Q: How can a nanobody grip a patch where nonpolar side chains and exposed backbone lie beside charged groups that are costly to remove from water? The target is an archaeal 4Fe-4S dicluster domain protein.

Target sequence: MVTGVDDVGLENCIYCGACFRYCSLNAYKELDGMELKALVAAVARIARRGFRPEKDMQVKELLDRCTLQGDCDRVCPAMVRPFLRNKAAKKKIEEAGVCD

Starting nanobody: QVQLVESGGRLVQTGGSLRLSCAASGDTLYNYNMGWFRQAPGKEREFVAAIMWYDGPTYYADSVAGRFTISRDNAKNTVALQMNSLKPEDTAIYYCAASDVSRKHYLAPYWGQGTQVTVSS

Here is the predicted structure of the unmutated complex.
């Protein structure tokens, strides 16, 4: 099993959704709390386990809104690095979706 | 810039209660996310509780929900953790942490030195 994100502290994440809720770009303002929690879980899984095209396309569309500003790290209650989680997940998606 | 000092850790019996305090100097805590974390011997540091900036919402680890309460006292520039129904599994060094939400770029959290809590059976 390939691990992609060793030092982001994903095991300490409490899946609360604050990182997306308080996004400085307001990119996720239409999602409710349950949707935000689900998004965190899905992005974390992609970061650790990879992208599954048959299941993760909606997650990809939502994650594509993230421009990697990094403000999410400041609002994380568990003080992990959601920025690094998102970056790792985007890399996994890029690796899986590269057809040219 | 911010210094955090925890206090209140001691030995208590299973089922007992304990209140930890975190005092800040160097800045006011109003614009900070405040958190409590703990580290037991041989384990990684884990999240316990947080209270968001201003008087925002609180968050708790599942293992302590319903038993622990985080609160802040802006007048005293402190954050407290009330711990009830203590179990031996709660034995750890408890750390206070602060993350400044008023800045526009990443700054690592400030951490205290920790206070030891030991829960005997």
């Amino acid at each position: 099993m390939v691990t992609g994100v060793d030092d982001v502290g994903l095991e300490n994440c409490i899946y609360c959704g604050a990182c997306f809720r308080y996004c400085s770009l307001n990119a996720y303002k239409e999602l409710d709390g349950m949707e935000l929690k689900a998004l965190v879980a899905a992005v974390a899984r992609i970061a650790r386990r990879g992208f599954r095209p048959e299941k993760d396309m909606q997650v990809k569309e939502l994650l594509d809104r993230c421009t990697l500003q990094g403000d999410c790290d400041r609002v994380c209650p568990a003080m992990v690095r959601p920025f690094l989680r998102n970056k790792a997940a985007k890399k996994k998606i890029e690796e899986a979706g590269v057809c040219d | 810039q911010v210094q955090l000092v925890e206090s209140g850790g001691r030995l208590v019996q299973t089922g007992g209660s304990l209140r930890l305090s975190c005092a800040a100097s160097g800045d006011t805590l109003y614009n900070y996310n405040m958190g409590w974390f703990r580290q037991a011997p041989g384990k990684e540091r884990e999240f316990v509780a947080a209270i968001m900036w201003y008087d925002g919402p609180t968050y708790y680890a599942d293992s302590v929900a319903g038993r622990f309460t985080i609160s802040r006292d802006n007048a005293k520039n402190t954050v407290a953790l009330q711990m009830n129904s203590l179990k031996p599994e709660d034995t750890a060094i408890y750390y206070c942490a602060a993350s400044d939400v008023s800045r526009k770029h990443y700054l690592a959290p400030y951490w205290g030195q920790g206070t030891q809590v030991t829960v005997s059976s």

A: It has to cover the nonpolar surface while leaving polar groups with partners. Every structure and every gain, loss or lack of change here is computed, not measured. Numbering is sequential along each chain, with no antibody scheme. Replacements are always in the nanobody, and each mutant is built on the reference, the best design so far.

Q: Take G35Y/A50F/S99A. G35 in CDR1 grazes the target's M79, A50 in CDR2 rests on P77, and S99 in CDR3 lies against M79. What happens?

A: Predicted binding is greatly reduced, and no reliable complex emerges. Aromatic rings may not fit where such small residues face the target, though the individual effects cannot be separated.

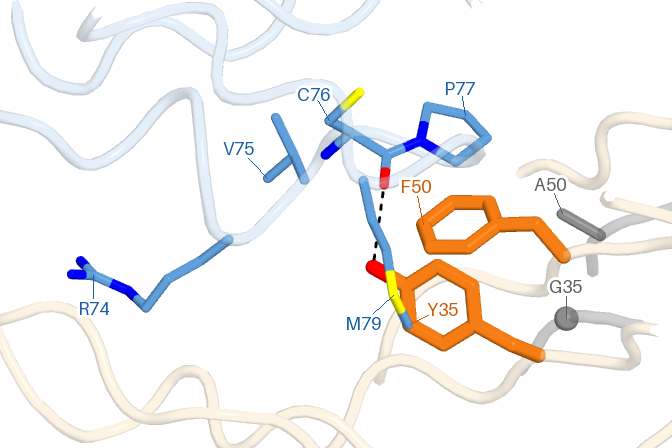
G35Y/A50F near target P77 and M79, with old side chains gray, new ones orange and target residues blue. Throughout, dashed lines are the polar contacts of just the one model drawn; the discussion ignores those that don't recur across predictions.

Q: What about Y59L/R103I? Y59 in CDR2 covers target I14, C16 and P77, while R103 in CDR3 has a backbone hydrogen bond with target R74.

A: This mutant is predicted to bind far worse, and its placement is uncertain. Leucine may cover that patch less well than a flat ring, or branched isoleucine may strain CDR3.

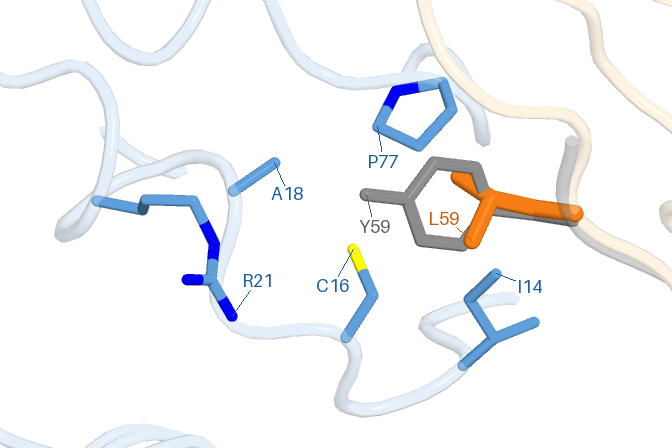
Y59L with target I14, C16 and P77.

Q: In S99N/H105G, both in CDR3, the serine touches target M79 and the histidine has no lasting contact. How does it fare?

A: Predicted binding is improved, making this the reference. N99 lies against target R74, and G105 forms backbone hydrogen bonds with D71 and R74. The nanobody's D100 gains a backbone bond with R74 as V101 loses its own. Glycine may let the loop settle closer, but the credit belongs to the pair.

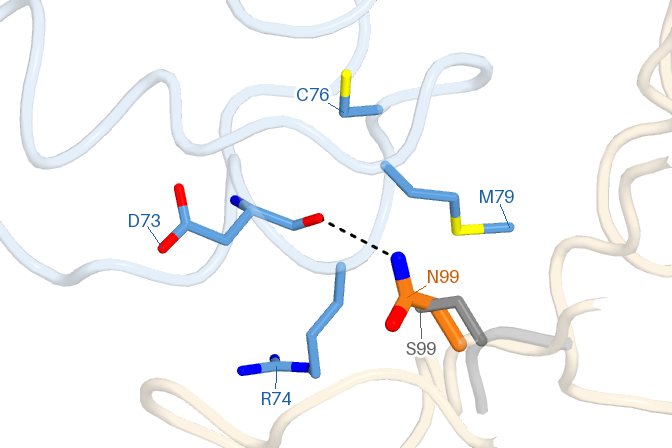
S99N among target D73, R74, C76 and M79.

Q: And G35L/R103P/Y106F? G35 skims target M79, R103 has its backbone bond with R74, and Y106 in CDR3 leans on D73 and R81.

A: The predicted effect is strongly negative, with no dependable binding geometry. Leucine could crowd the interface, proline restricts the backbone and removes its NH, and phenylalanine lacks tyrosine's hydroxyl. Any of these might contribute.

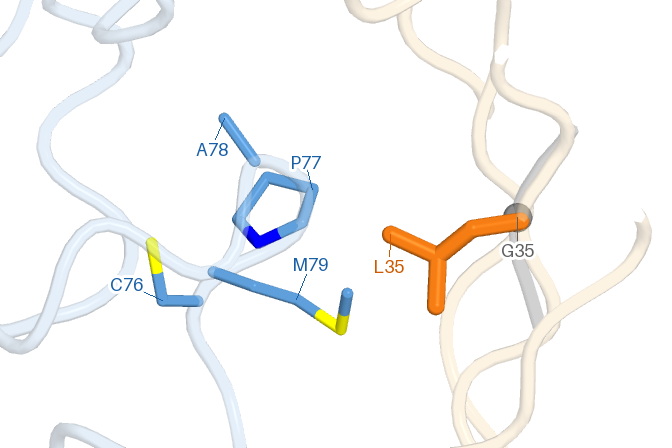
G35L beside target P77, A78 and M79.

Q: N33E/N99V/R103E changes N33 in CDR1, which brushes target R74, V75, C76 and M79, along with N99 and R103, which both contact R74. What is the effect?

A: It is expected to reduce affinity sharply, and the complex cannot be placed with confidence. Added acids might seem suited to R74, but target D71 and D73 are also nearby, and burying a carboxylate is costly.

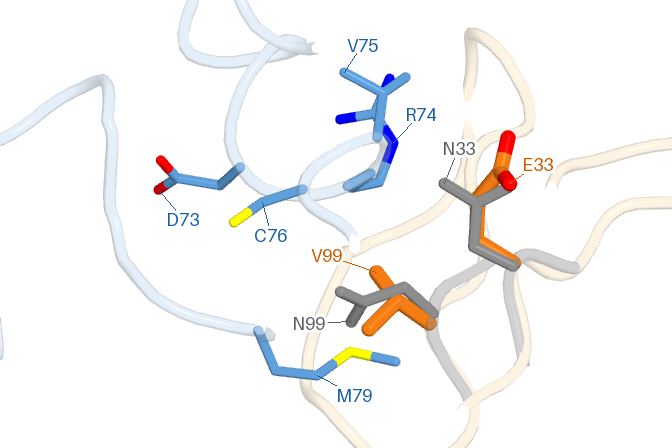
N33E/N99V overlaid on the earlier pose, near target D73, R74 and V75.

Q: What does N99W do alone, replacing the asparagine against target R74?

A: Predicted binding is essentially unchanged, so N99 stays. Tryptophan lies on target P77 and M79, and the nanobody's R45 and F47 gain backbone bonds with N12. V101 regains its bond with R74, but D100 and G105 lose theirs, and A97 leaves M79. The gains and losses appear to cancel.

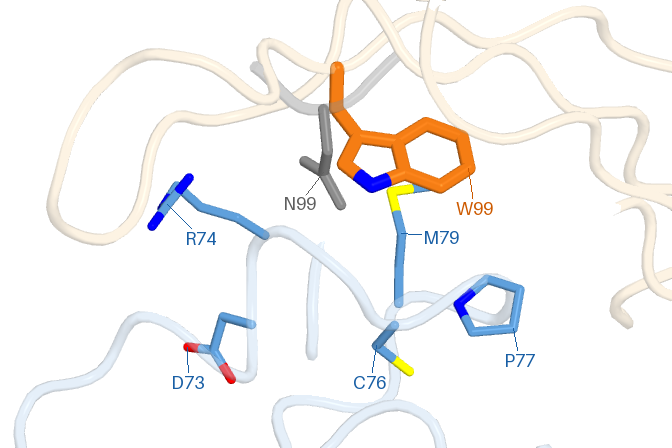
N99W with target R74, P77 and M79.

Q: How about Y59E/R103F? In this reference, Y59 rests on target C16 and P77, and R103 keeps its backbone bond with R74.

A: Predicted binding is reduced. E59 touches I14 and P77, and F103 retains the backbone bond. V101 gains one with R74, but N99 and D100 lose hold of that residue, and G105 loses D71. A carboxylate probably suits the nonpolar patch poorly, although F103 may also disturb the loop.

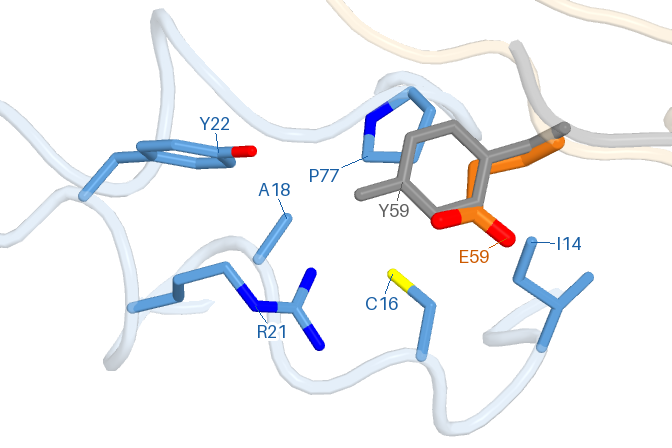
Y59E near target I14, C16 and P77.

Q: P57N/Y106G replaces a CDR2 proline that just reaches target Y22 and the tyrosine lying on D73 and R81. What follows?

A: The mutant is predicted to bind worse. Neither new residue keeps a steady contact, the nanobody's W53 comes off Y22 and V75, and D100 loses its bond with R74. Removing both rings may loosen both loops.

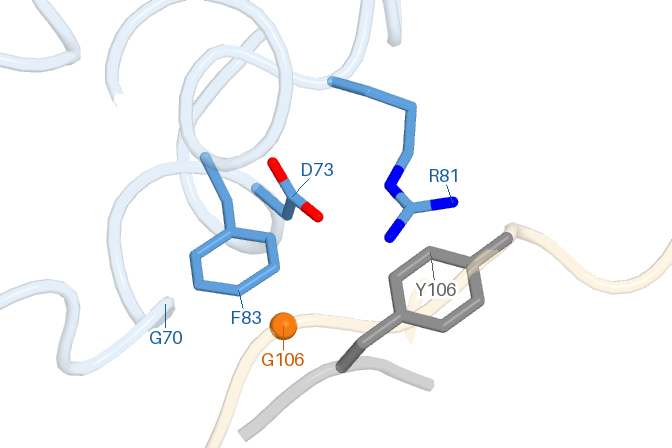
Y106G with target D73 and R81.

Q: Consider A98Y/G105P/Y106W, all in CDR3. A98 grazes target M79, G105 bonds with D71 and R74, and Y106 covers D73 and R81.

A: Predicted binding is heavily reduced. Y98 still only grazes M79, P105 makes no lasting contact, and W106 scarcely reaches R81. V101 gains a bond with R74, but N99 and D100 lose that residue, and W53 loses V75. Proline plausibly disrupts the backbone arrangement that glycine allows, though it is not the only suspect.

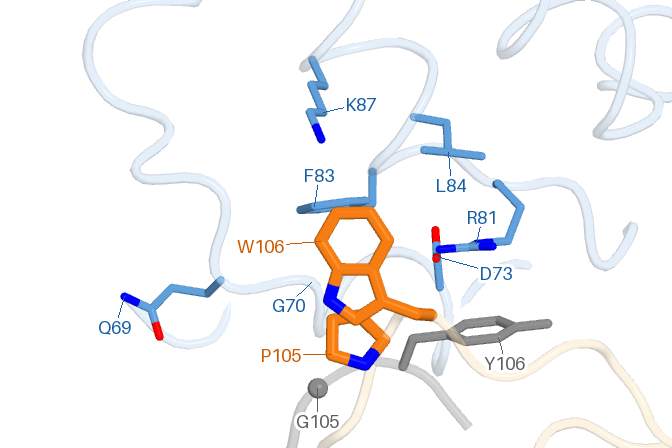
G105P/Y106W near target G70, D73 and R81.

Q: What of R103G alone, given the arginine's backbone bond with target R74?

A: It is expected to enhance affinity and becomes the reference. G103 only brushes D71 and R74, while neighboring K104 gains a backbone bond with R74. The arginine side chain is evidently dispensable. Glycine may allow a turn that larger residues resist, and it removes a positive charge near R74.

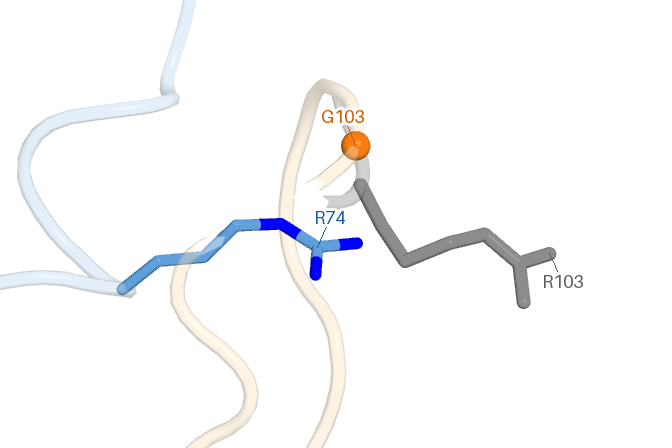
R103G beside target R74.

Q: Now N33T/D55G. N33 here hydrogen-bonds to the backbone of target C76, and D55 in CDR2 has no stable contact.

A: The predicted effect is neutral, and the reference stands. T33 lightly touches the stretch from R74 to P77, plus M79, while G55 makes no steady contact. The nanobody's N99 picks up a bond to the C76 backbone and V101 settles on V75, perhaps compensating for the lost bond.

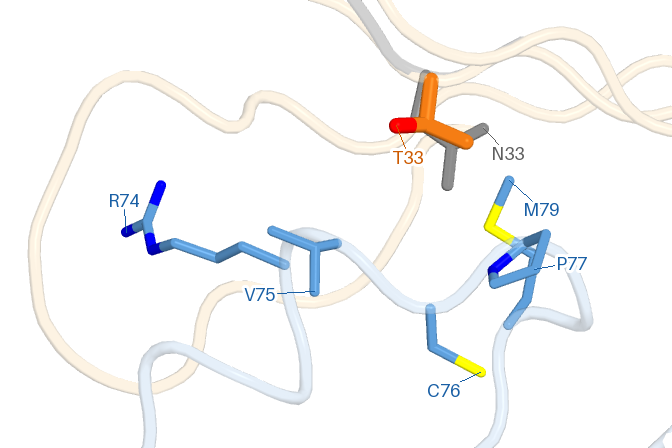
N33T with target V75, C76 and P77.

Q: What does Y106I do, exchanging the ring on target D73 and R81 for a branched side chain?

A: The predicted effect is negative. I106 makes a backbone bond with R74 but gives up the tyrosine's packing. K104 loses its bond with R74, and G105 its bond with D71. Hydrophobicity alone seems insufficient here.

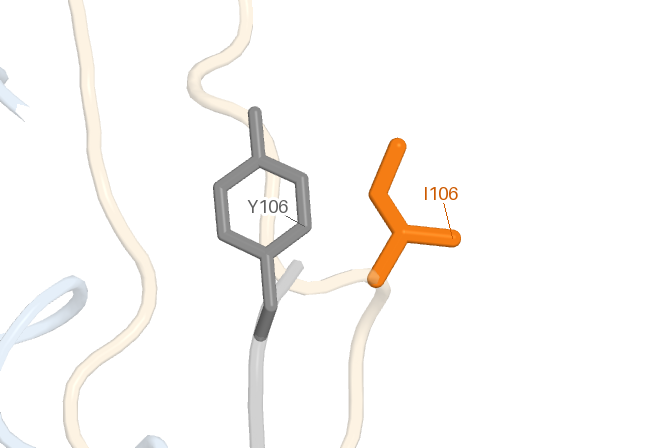
Y106I, with the old binder overlaid on the new pose and no target residue close enough to draw.

Q: And K104Y/Y106R, where K104 has the backbone bond with target R74 and Y106 lies on D73 and R81?

A: This pair is expected to reduce affinity. Y104 hardly meets R74, and R106 forms a backbone bond with it, with no salt bridge to D73. The D100 bond with R74 and the G105 bond with D71 disappear. Moving the tyrosine along the loop apparently does not preserve its role.

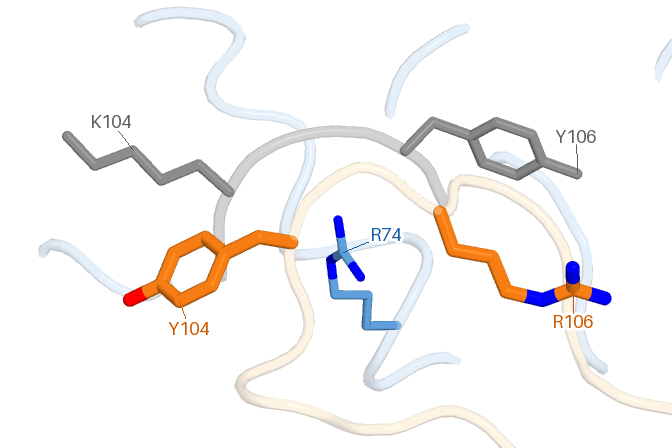
K104Y/Y106R near target R74, with the old binder overlaid on the new pose.

Q: L107I changes a CDR3 leucine resting against target R74. Does the branching matter?

A: Predicted binding is about the same, and L107 is kept. Isoleucine also rests against R74, suggesting that either shape can cover the arginine's hydrocarbon portion.

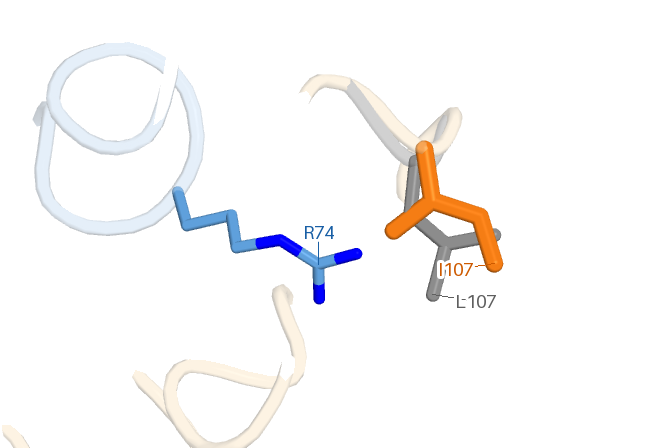
L107I beside target R74.

Q: Take Y59L/N99M/P109M. Y59 covers target I14, C16 and P77. N99 now bonds to the D73 backbone and touches R74 and M79, and P109 in CDR3 sits on M79.

A: The mutant is predicted to bind much worse, with no trustworthy arrangement of the chains. Y59L again accompanies a large loss, but losing the asparagine's amide or the proline's rigidity could also matter.

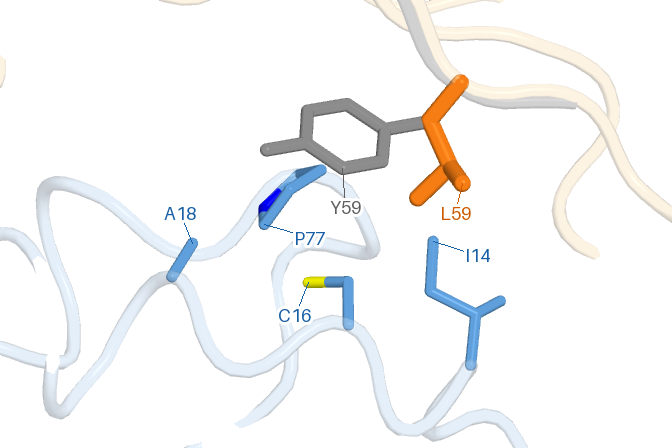
Y59L overlaid on the earlier pose, near target I14, C16 and P77.

Q: What about Y106N, putting a small polar residue where the ring meets target D73 and R81?

A: Predicted binding is reduced. N106 has no steady contact, and the same K104 and G105 bonds vanish as with isoleucine. This suggests that tyrosine both covers the target and positions the preceding backbone.

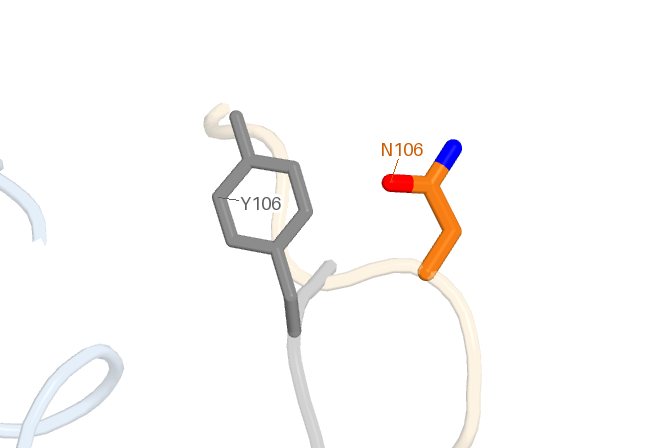
Y106N, with the old binder overlaid on the new pose and no target residue within drawing range.

Q: How does N33T/W53F/Y54R fare? N33 bonds to the target's C76 backbone. In CDR2, W53 lies on Y22 and V75, and Y54 has no lasting contact.

A: The predicted effect is positive, so this becomes the reference. T33 bonds to the V75 backbone and nestles against V75 and P77. F53 keeps the tryptophan's partners, and R54 makes no steady contact. The nanobody's M52 reaches A18, N99 bonds to the C76 backbone, and V101 meets V75. Since N33T/D55G is neutral, threonine may need the CDR2 changes to seat well, but no replacement is isolated.

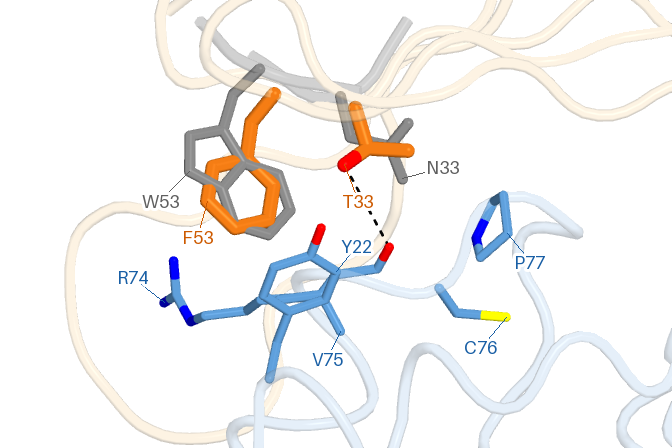
N33T/W53F with target Y22, V75 and P77.

Q: And A97F, at a CDR3 alanine touching target M79?

A: It is expected to reduce affinity greatly. F97 still touches M79, but T33 loses its hydrogen bond and its packing on V75 and P77. The ring probably wedges the surfaces apart.

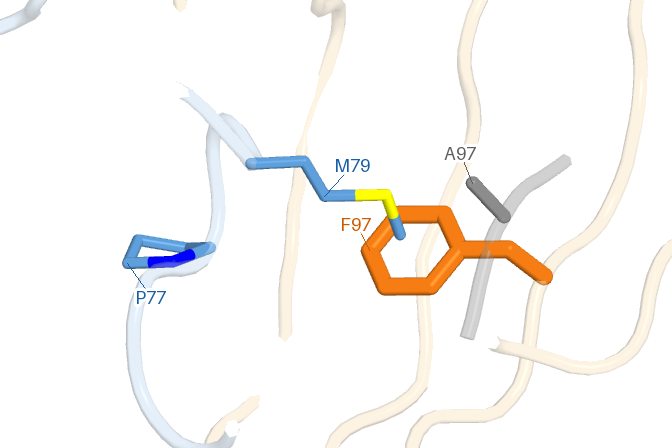
A97F near target P77 and M79.

Q: Which design is best overall?

A: The one carrying N33T/W53F/Y54R/S99N/R103G/H105G. It is predicted to bind far better than the starting nanobody, with a confidently modelled interface.

Final sequence: QVQLVESGGRLVQTGGSLRLSCAASGDTLYNYTMGWFRQAPGKEREFVAAIMFRDGPTYYADSVAGRFTISRDNAKNTVALQMNSLKPEDTAIYYCAANDVSGKGYLAPYWGQGTQVTVSS

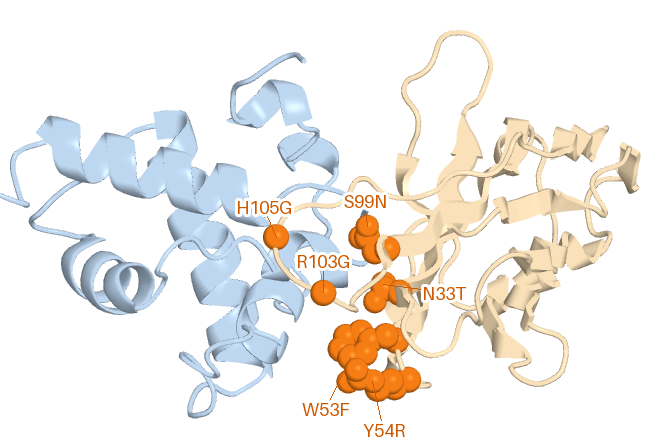
The final complex, with the target pale blue, the binder pale orange and side chains that differ from the start as orange spheres.

Q: What does this target want from a binder?

A: The predictions favor close nonpolar coverage of the target's V75, P77 and M79, together with backbone hydrogen bonds around its R74. On the nanobody, T33, A50, M52, F53 and V101 cover the V75 and P77 region, with M52 and F53 also reaching Y22. F47 and Y59 cover I14, while F37, A97, P109 and W111 surround M79.

In CDR3, D100, S102, K104 and G105 make the backbone bonds with R74. The predictions favor glycine at 103 and, on paired evidence, at 105, along with tyrosine at 106 and either leucine or isoleucine at 107. Asparagine at 99 reaches the target's backbone, though tryptophan does about as well in an earlier reference.

They disfavor bulk at 97 and replacing Y106. On the weaker evidence of combined replacements, they also disfavor enlarging G35 or A50, removing the Y59 ring, and putting proline at 103 or 105.